# Editing a nanobody against a ferric uptake regulation protein

The target is the ferric uptake regulation protein from Marinifilaceae: MDLDQRIKDKMMKNNIRPSMPRTRIYKYLLEHRNHPTVDTIYKALQSELFSLSKTTVYNTLALFTDKGLVRAIGIEDKELRYDADLHTHGHFKCVKCHAIFDFELDLDTINLQGLSQFIAEDYHLNVKGVCRNCQEV

The starting binder is a nanobody (VHH): EVQLQESGGGLVQAGGSLRLSCAASGRTDRILLVGWFRQAPGKEREFVAEIYWSDGDAYYADSVKGRFTISRDNAKNTVYLQMNSLKPEDTAVYYCAALDVEDGDYAYWGQGTQVTVSS

The predicted pose of the binder on its target:
């Protein structure tokens, strides 16, 4: 079974009807792991998919997020980034070079003081600061 | 160049359980899928189970569904195959395999570990 058929089967399991744009957008996220925006994906795929629009990319990513196939990352001011890596981890944005880094997150060590008797269902940790490389400049 | 190392094989009575491990090393940042395959003597290698590295989503052959569970520990770069309710027909050499971002199919294989289920 090839990777494209595996991706289609995974979409069906998540209640998403496969299509060429949907399959290719998800495959992009698995291949690149670059926290793309809608515009990043659109520009990368427009030469392969003649009829692709930014609206199609946006609607596809919204569907994937709603169905739990990807996560939206709210680390930018004006737009979302997207991630197919669903294990709990954090994102760091360097305010100097604007790079985004993944880091491992241990939920057992997070103090949720103030959420007593709440049920937490989803965790998003975004950190902004200065990365290792930009501290020396 | 992903390297895979299986462990946990052995002899077990029918109805018993066994857990296989597959430790990945090298360029593990490019792994998309890890799978288990098996080959009985005189038979072609067959798919057993696979798991997405990204989200832990798992898929199984019909012959093992409900009895086997594939899982991952990303911190240890290790994939497990928990085999319950074992049958003599599960006797085979079990191989771990990885599919990376540049491959269209499984390209990296472990050495295999023998599982023997006696009546």

The site is largely helical, offering the target's basic Arg6, Lys10 and Lys13 and hydrophobic Leu3 and Leu30. Target loops add Asp2, Arg33 and Ala84 through His87. Numbering runs sequentially along each chain, without an antibody scheme. All structures and changes in binding here are computed, not measured.

## Proline in place of Leu99

With proline in place of Leu99 in CDR3, the variant ranks far lower than the starting design. The leucine only grazes the target's Arg6, and the variant has no reliable predicted pose. So faint a contact hardly explains the drop; proline may instead distort the loop's backbone. Leucine stays.

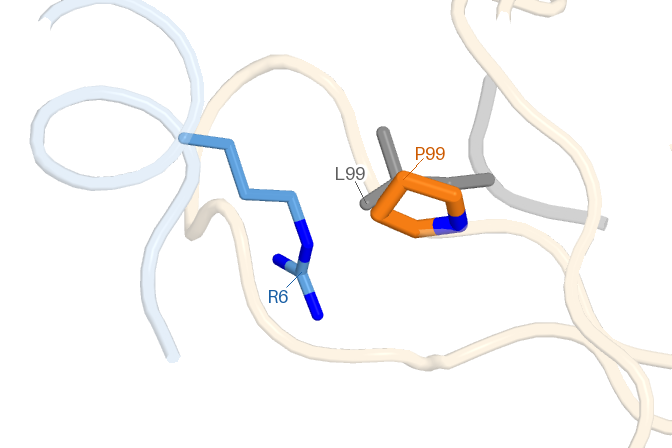
Proline (orange) in place of the binder's Leu99 (gray), with the target's Arg6 (blue). Here and below, any dashes link polar atoms that lie close in one sampled model; only those that persist from model to model count as bonds in the text.

## Asparagine in place of Gly104

Asparagine in place of Gly104, also in CDR3, ranks higher than the starting design. Glycine makes only glancing contact with the target's Asp2 and Leu3. Asparagine rests against Asp2, and its backbone hydrogen-bonds to that of Leu3. Next door, the binder's Asp105 gains a salt bridge to the target's Arg6, suggesting that the loop as a whole sits better. This edit is carried forward.

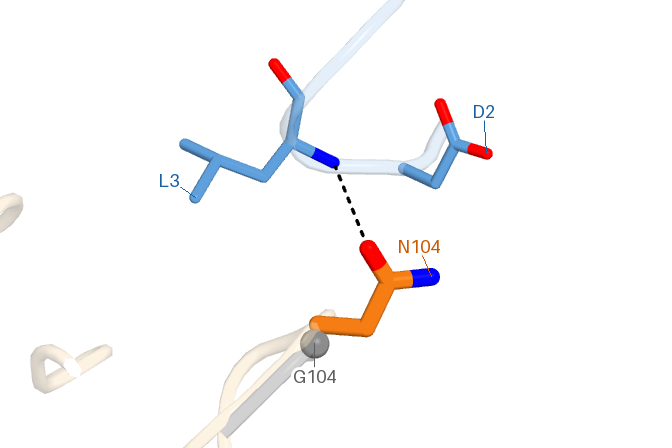
Asparagine in place of Gly104, with the target's Asp2 and Leu3.

## Proline in place of Asn104

Putting proline in place of the new Asn104 gives a variant that ranks lower than the best design so far. The backbone hydrogen bond to the target's Leu3 survives, but the packing against Asp2 goes. Asparagine's polar side chain therefore seems to contribute something of its own, and it is kept.

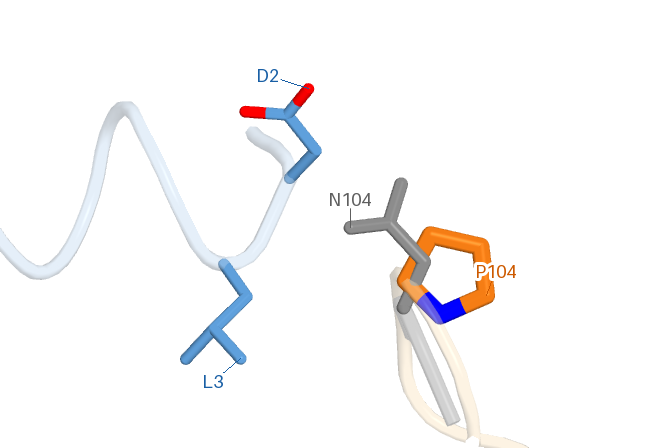
Proline in place of Asn104, with the target's Asp2 and Leu3.

## Glutamine in place of Asp103

Glutamine in place of Asp103 in CDR3 ranks about level with the best design so far. Either residue merely brushes the target's Leu3, so the charge here probably matters little. The binder's Asn104 also stops packing against the target's Asp2, a hint that losing this contact is not the whole explanation for the preceding proline result. Aspartate remains.

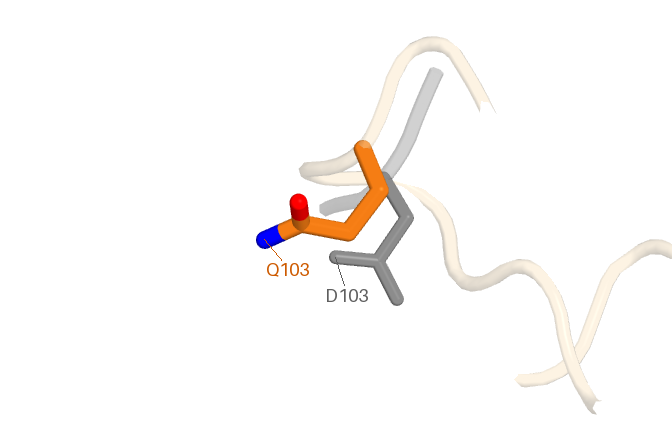
Glutamine in place of Asp103, with no target residue close enough to draw.

## Leucine in place of Tyr52

In CDR2, leucine in place of Tyr52 ranks far lower than the best design so far. Tyrosine hydrogen-bonds to the backbone of the target's Arg6 and lies against Lys10. The variant cannot be placed with confidence, plausibly because leucine has neither the hydroxyl nor the flat ring for these roles. The edit is dropped.

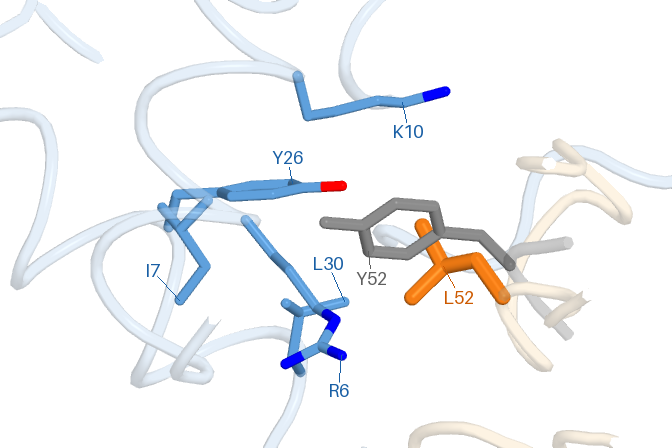
Leucine in place of Tyr52, with the target's Arg6, Ile7, Lys10, Tyr26 and Leu30.

## Tyrosine in place of Leu33

The variant with tyrosine in place of Leu33 in CDR1 ranks far lower. Leucine scarcely reaches the target's Leu3 and Arg6, whereas tyrosine packs against Arg6. New hydrogen bonds also link the binder's Tyr52 to the target's Tyr26, and the binder's Ser54 to the target backbone at Ala84 and His87.

However, the binder's Glu50 no longer packs against Arg6, Tyr52 loses its bond to the Arg6 backbone, and Ala58 loses its backbone bond to the target's Lys13. The larger ring may push CDR2 into a poorer arrangement. Leucine is retained.

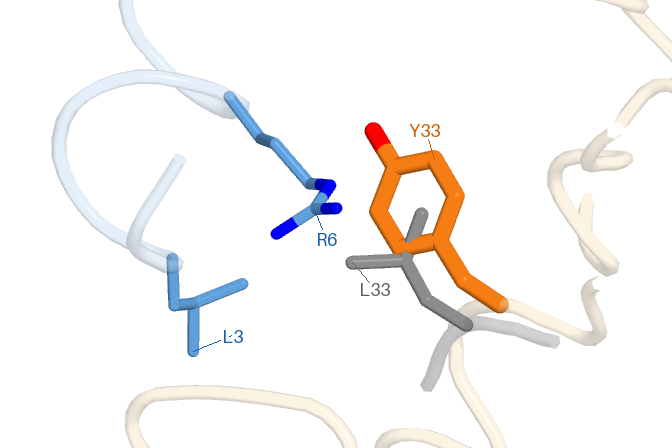
Tyrosine in place of Leu33, with the target's Leu3 and Arg6.

## Alanine in place of Tyr52

Alanine in place of Tyr52 ranks far lower than the best design so far, and no dependable pose emerges. A methyl group is unlikely to reproduce tyrosine's contacts with the target's Arg6 and Lys10. Together with the leucine variant, this suggests a need for the ring, the hydroxyl or both. Tyrosine stays.

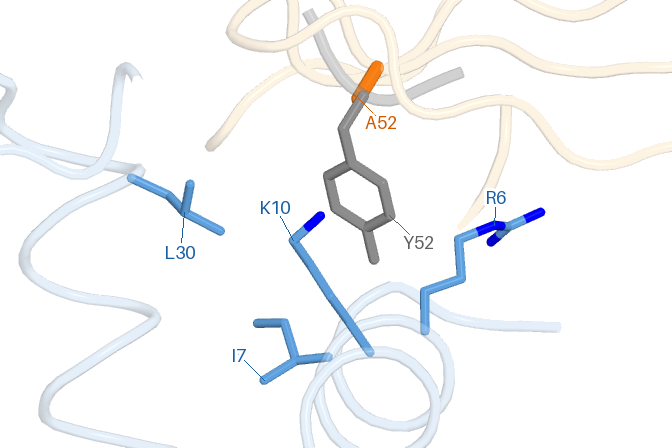
Alanine in place of Tyr52, with the target's Arg6, Ile7, Lys10 and Leu30.

## Tryptophan in place of Ser54

With tryptophan in place of Ser54 in CDR2, the design ranks far lower. Tryptophan keeps serine's backbone hydrogen bond to the target's Leu86, packs against Lys10, Tyr26, Leu30 and Ala84, and hydrogen-bonds to Tyr26. The binder's Tyr52 now leans on the target's Arg6, while the binder's Arg72 gains a salt bridge to Asp85 and packing against His87.

Yet the same Glu50 packing and Tyr52 and Ala58 hydrogen bonds vanish as with tyrosine at position 33. The original CDR2 fit appears to be worth more than the added contacts, and serine is kept.

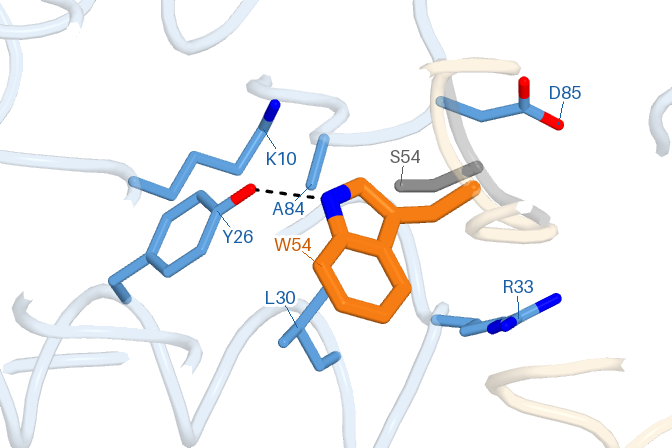
Tryptophan in place of Ser54, with the target's Lys10, Tyr26, Leu30, Arg33, Ala84 and Asp85.

## Phenylalanine in place of Asp29

Phenylalanine in place of Asp29 in CDR1 ranks lower than the best design so far. Both residues hydrogen-bond to the target's Arg33 through their backbone, so the contacts do not explain the difference. The edit is set aside.

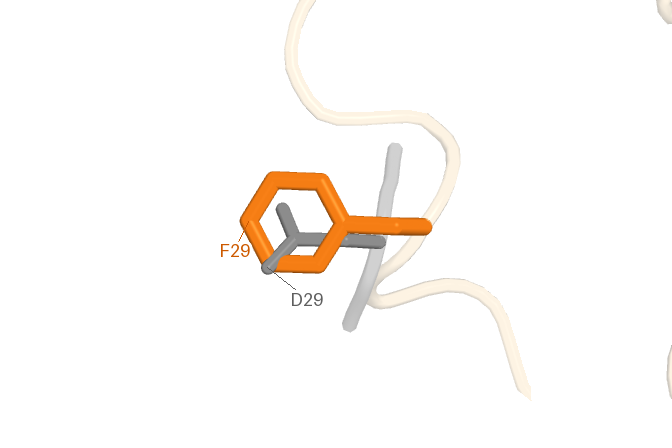
Phenylalanine in place of Asp29, with no target residue near enough to show.

## Arginine in place of Leu32

A variant carrying arginine in place of Leu32 in CDR1 ranks far lower. In the best design so far, this leucine sits against the target's Leu30; with arginine, the pose is uncertain. A long, charged side chain probably suits that hydrophobic spot poorly, so arginine is not adopted.

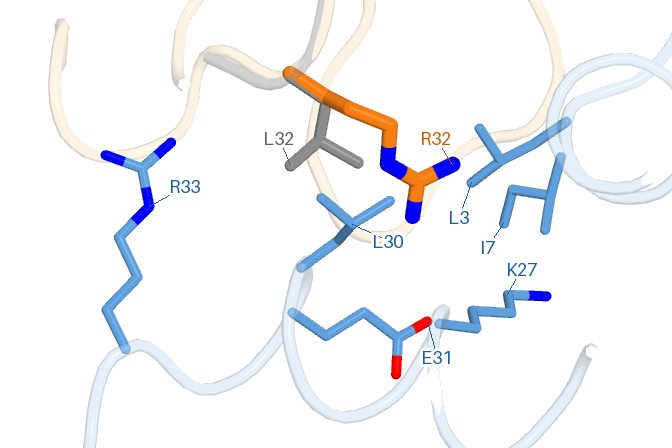
Arginine in place of Leu32, laid onto the earlier design's pose, with the target's Leu3, Ile7, Lys27, Leu30, Glu31 and Arg33.

## Glycine in place of Asp57

Glycine in place of Asp57 in CDR2 ranks far lower. Aspartate forms salt bridges with the target's Lys10 and Lys13 and also packs against Lys13. The variant yields no trustworthy pose, likely because it has no side chain here to pair with those positive charges. Aspartate stays.

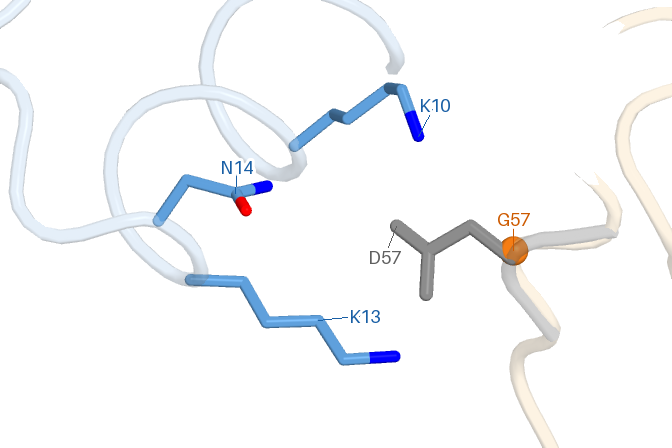
Glycine in place of Asp57, laid onto the earlier design's pose, with the target's Lys10, Lys13 and Asn14.

## Threonine in place of Asp57

With threonine in place of Asp57, the variant also ranks far lower and lacks a reliable pose. Threonine is polar but neutral, so it cannot replace the salt bridges to the target's lysines. Both edits at this position point to the negative charge as the likely requirement, and neither is kept.

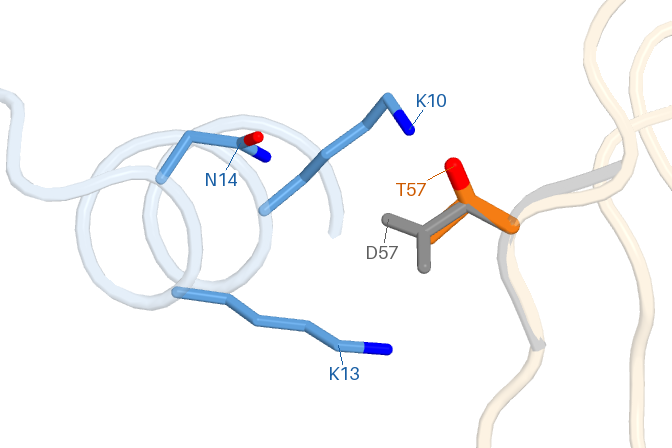
Threonine in place of Asp57, laid onto the earlier design's pose, with the target's Lys10, Lys13 and Asn14.

## Isoleucine in place of Leu32

Isoleucine in place of Leu32 ranks higher than the best design so far. Leucine packs against the target's Leu3 and Leu30 in the starting design, but only against Leu30 once Asn104 is present. Isoleucine reaches both. It is similarly hydrophobic but branches nearer the backbone, a shape that seems to fit this patch better. The edit is carried forward alongside Asn104.

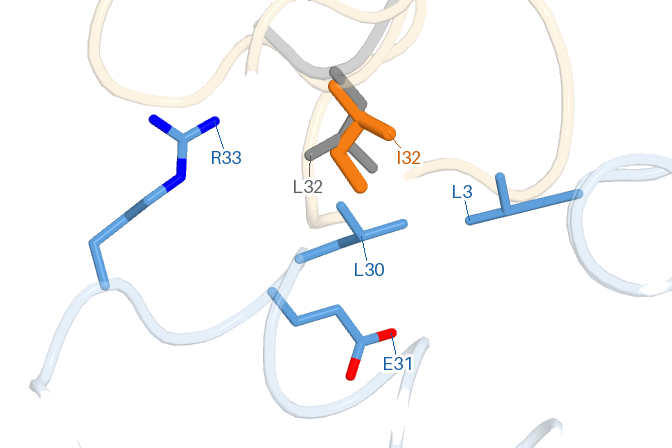
Isoleucine in place of Leu32, with the target's Leu3, Leu30, Glu31 and Arg33.

## Tryptophan in place of Asp55

Against that updated design, tryptophan in place of Asp55 in CDR2 ranks far lower. Aspartate forms a salt bridge with the target's Lys10 and rests on Leu86, while the variant has no convincing placement. Lost charge, added bulk or both could be responsible. Aspartate is retained.

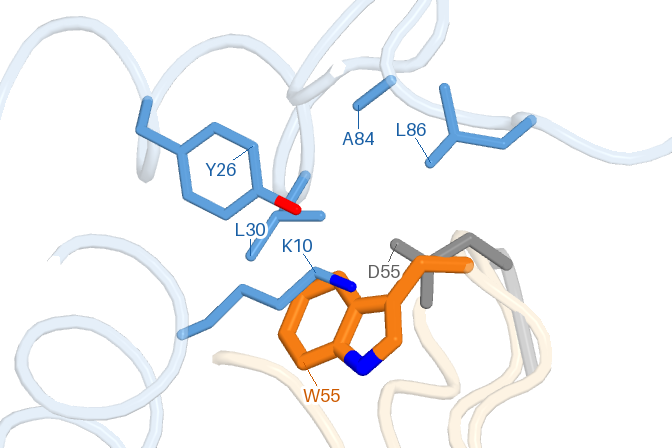
Tryptophan in place of Asp55, with the target's Lys10, Tyr26, Leu30, Ala84 and Leu86.

## Isoleucine in place of Val101

Isoleucine in place of Val101 in CDR3 ranks about the same as the best design so far. Both side chains pack against the target's Glu31, and the extra carbon appears to find no new partner. Valine stays.

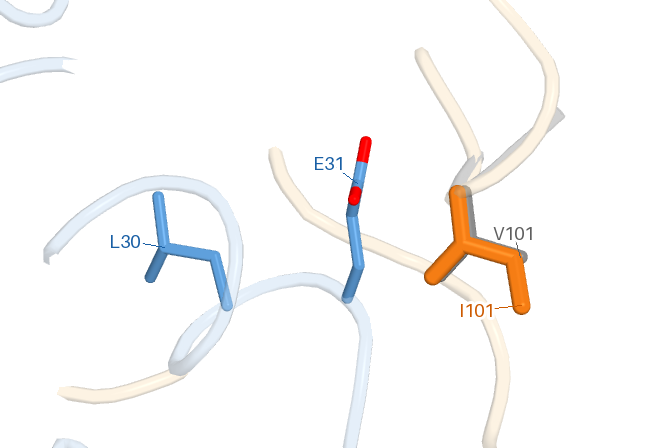
Isoleucine in place of Val101, with the target's Leu30 and Glu31.

## The final design

The best design overall has isoleucine in place of Leu32 and asparagine in place of Gly104: EVQLQESGGGLVQAGGSLRLSCAASGRTDRIILVGWFRQAPGKEREFVAEIYWSDGDAYYADSVKGRFTISRDNAKNTVYLQMNSLKPEDTAVYYCAALDVEDNDYAYWGQGTQVTVSS

It ranks far higher than the starting design, and its interface is predicted with moderate confidence.

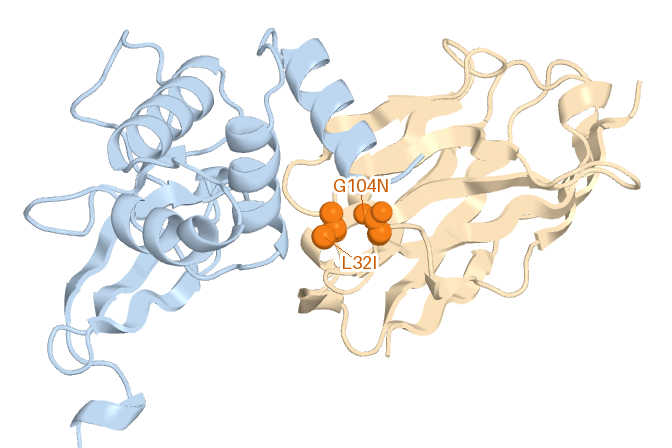
The whole final complex, with the target pale blue, the binder pale orange and the binder's Ile32 and Asn104 side chains as orange spheres.

## What this target wants from a binder

The predictions favor acidic side chains facing the target's basic helix: the binder's Glu50 and Asp105 pair with Arg6, Asp55 with Lys10, and Asp57 with Lys10 and Lys13. They also favor tyrosine at binder position 52, which lies against Lys10, as does the binder's Tyr59.

For the target's Leu3 and Leu30, the preference is a branched hydrophobic residue at binder position 32, with isoleucine the best of those tried. At binder position 104, asparagine is favored, engaging the target's Asp2 and the Leu3 backbone.

The predictions argue against removing the binder's aspartates at 55 and 57, placing arginine at 32, or putting proline at 99 or 104. They also disfavor large aromatics at 29, 33 and 54, even where a ring adds contacts.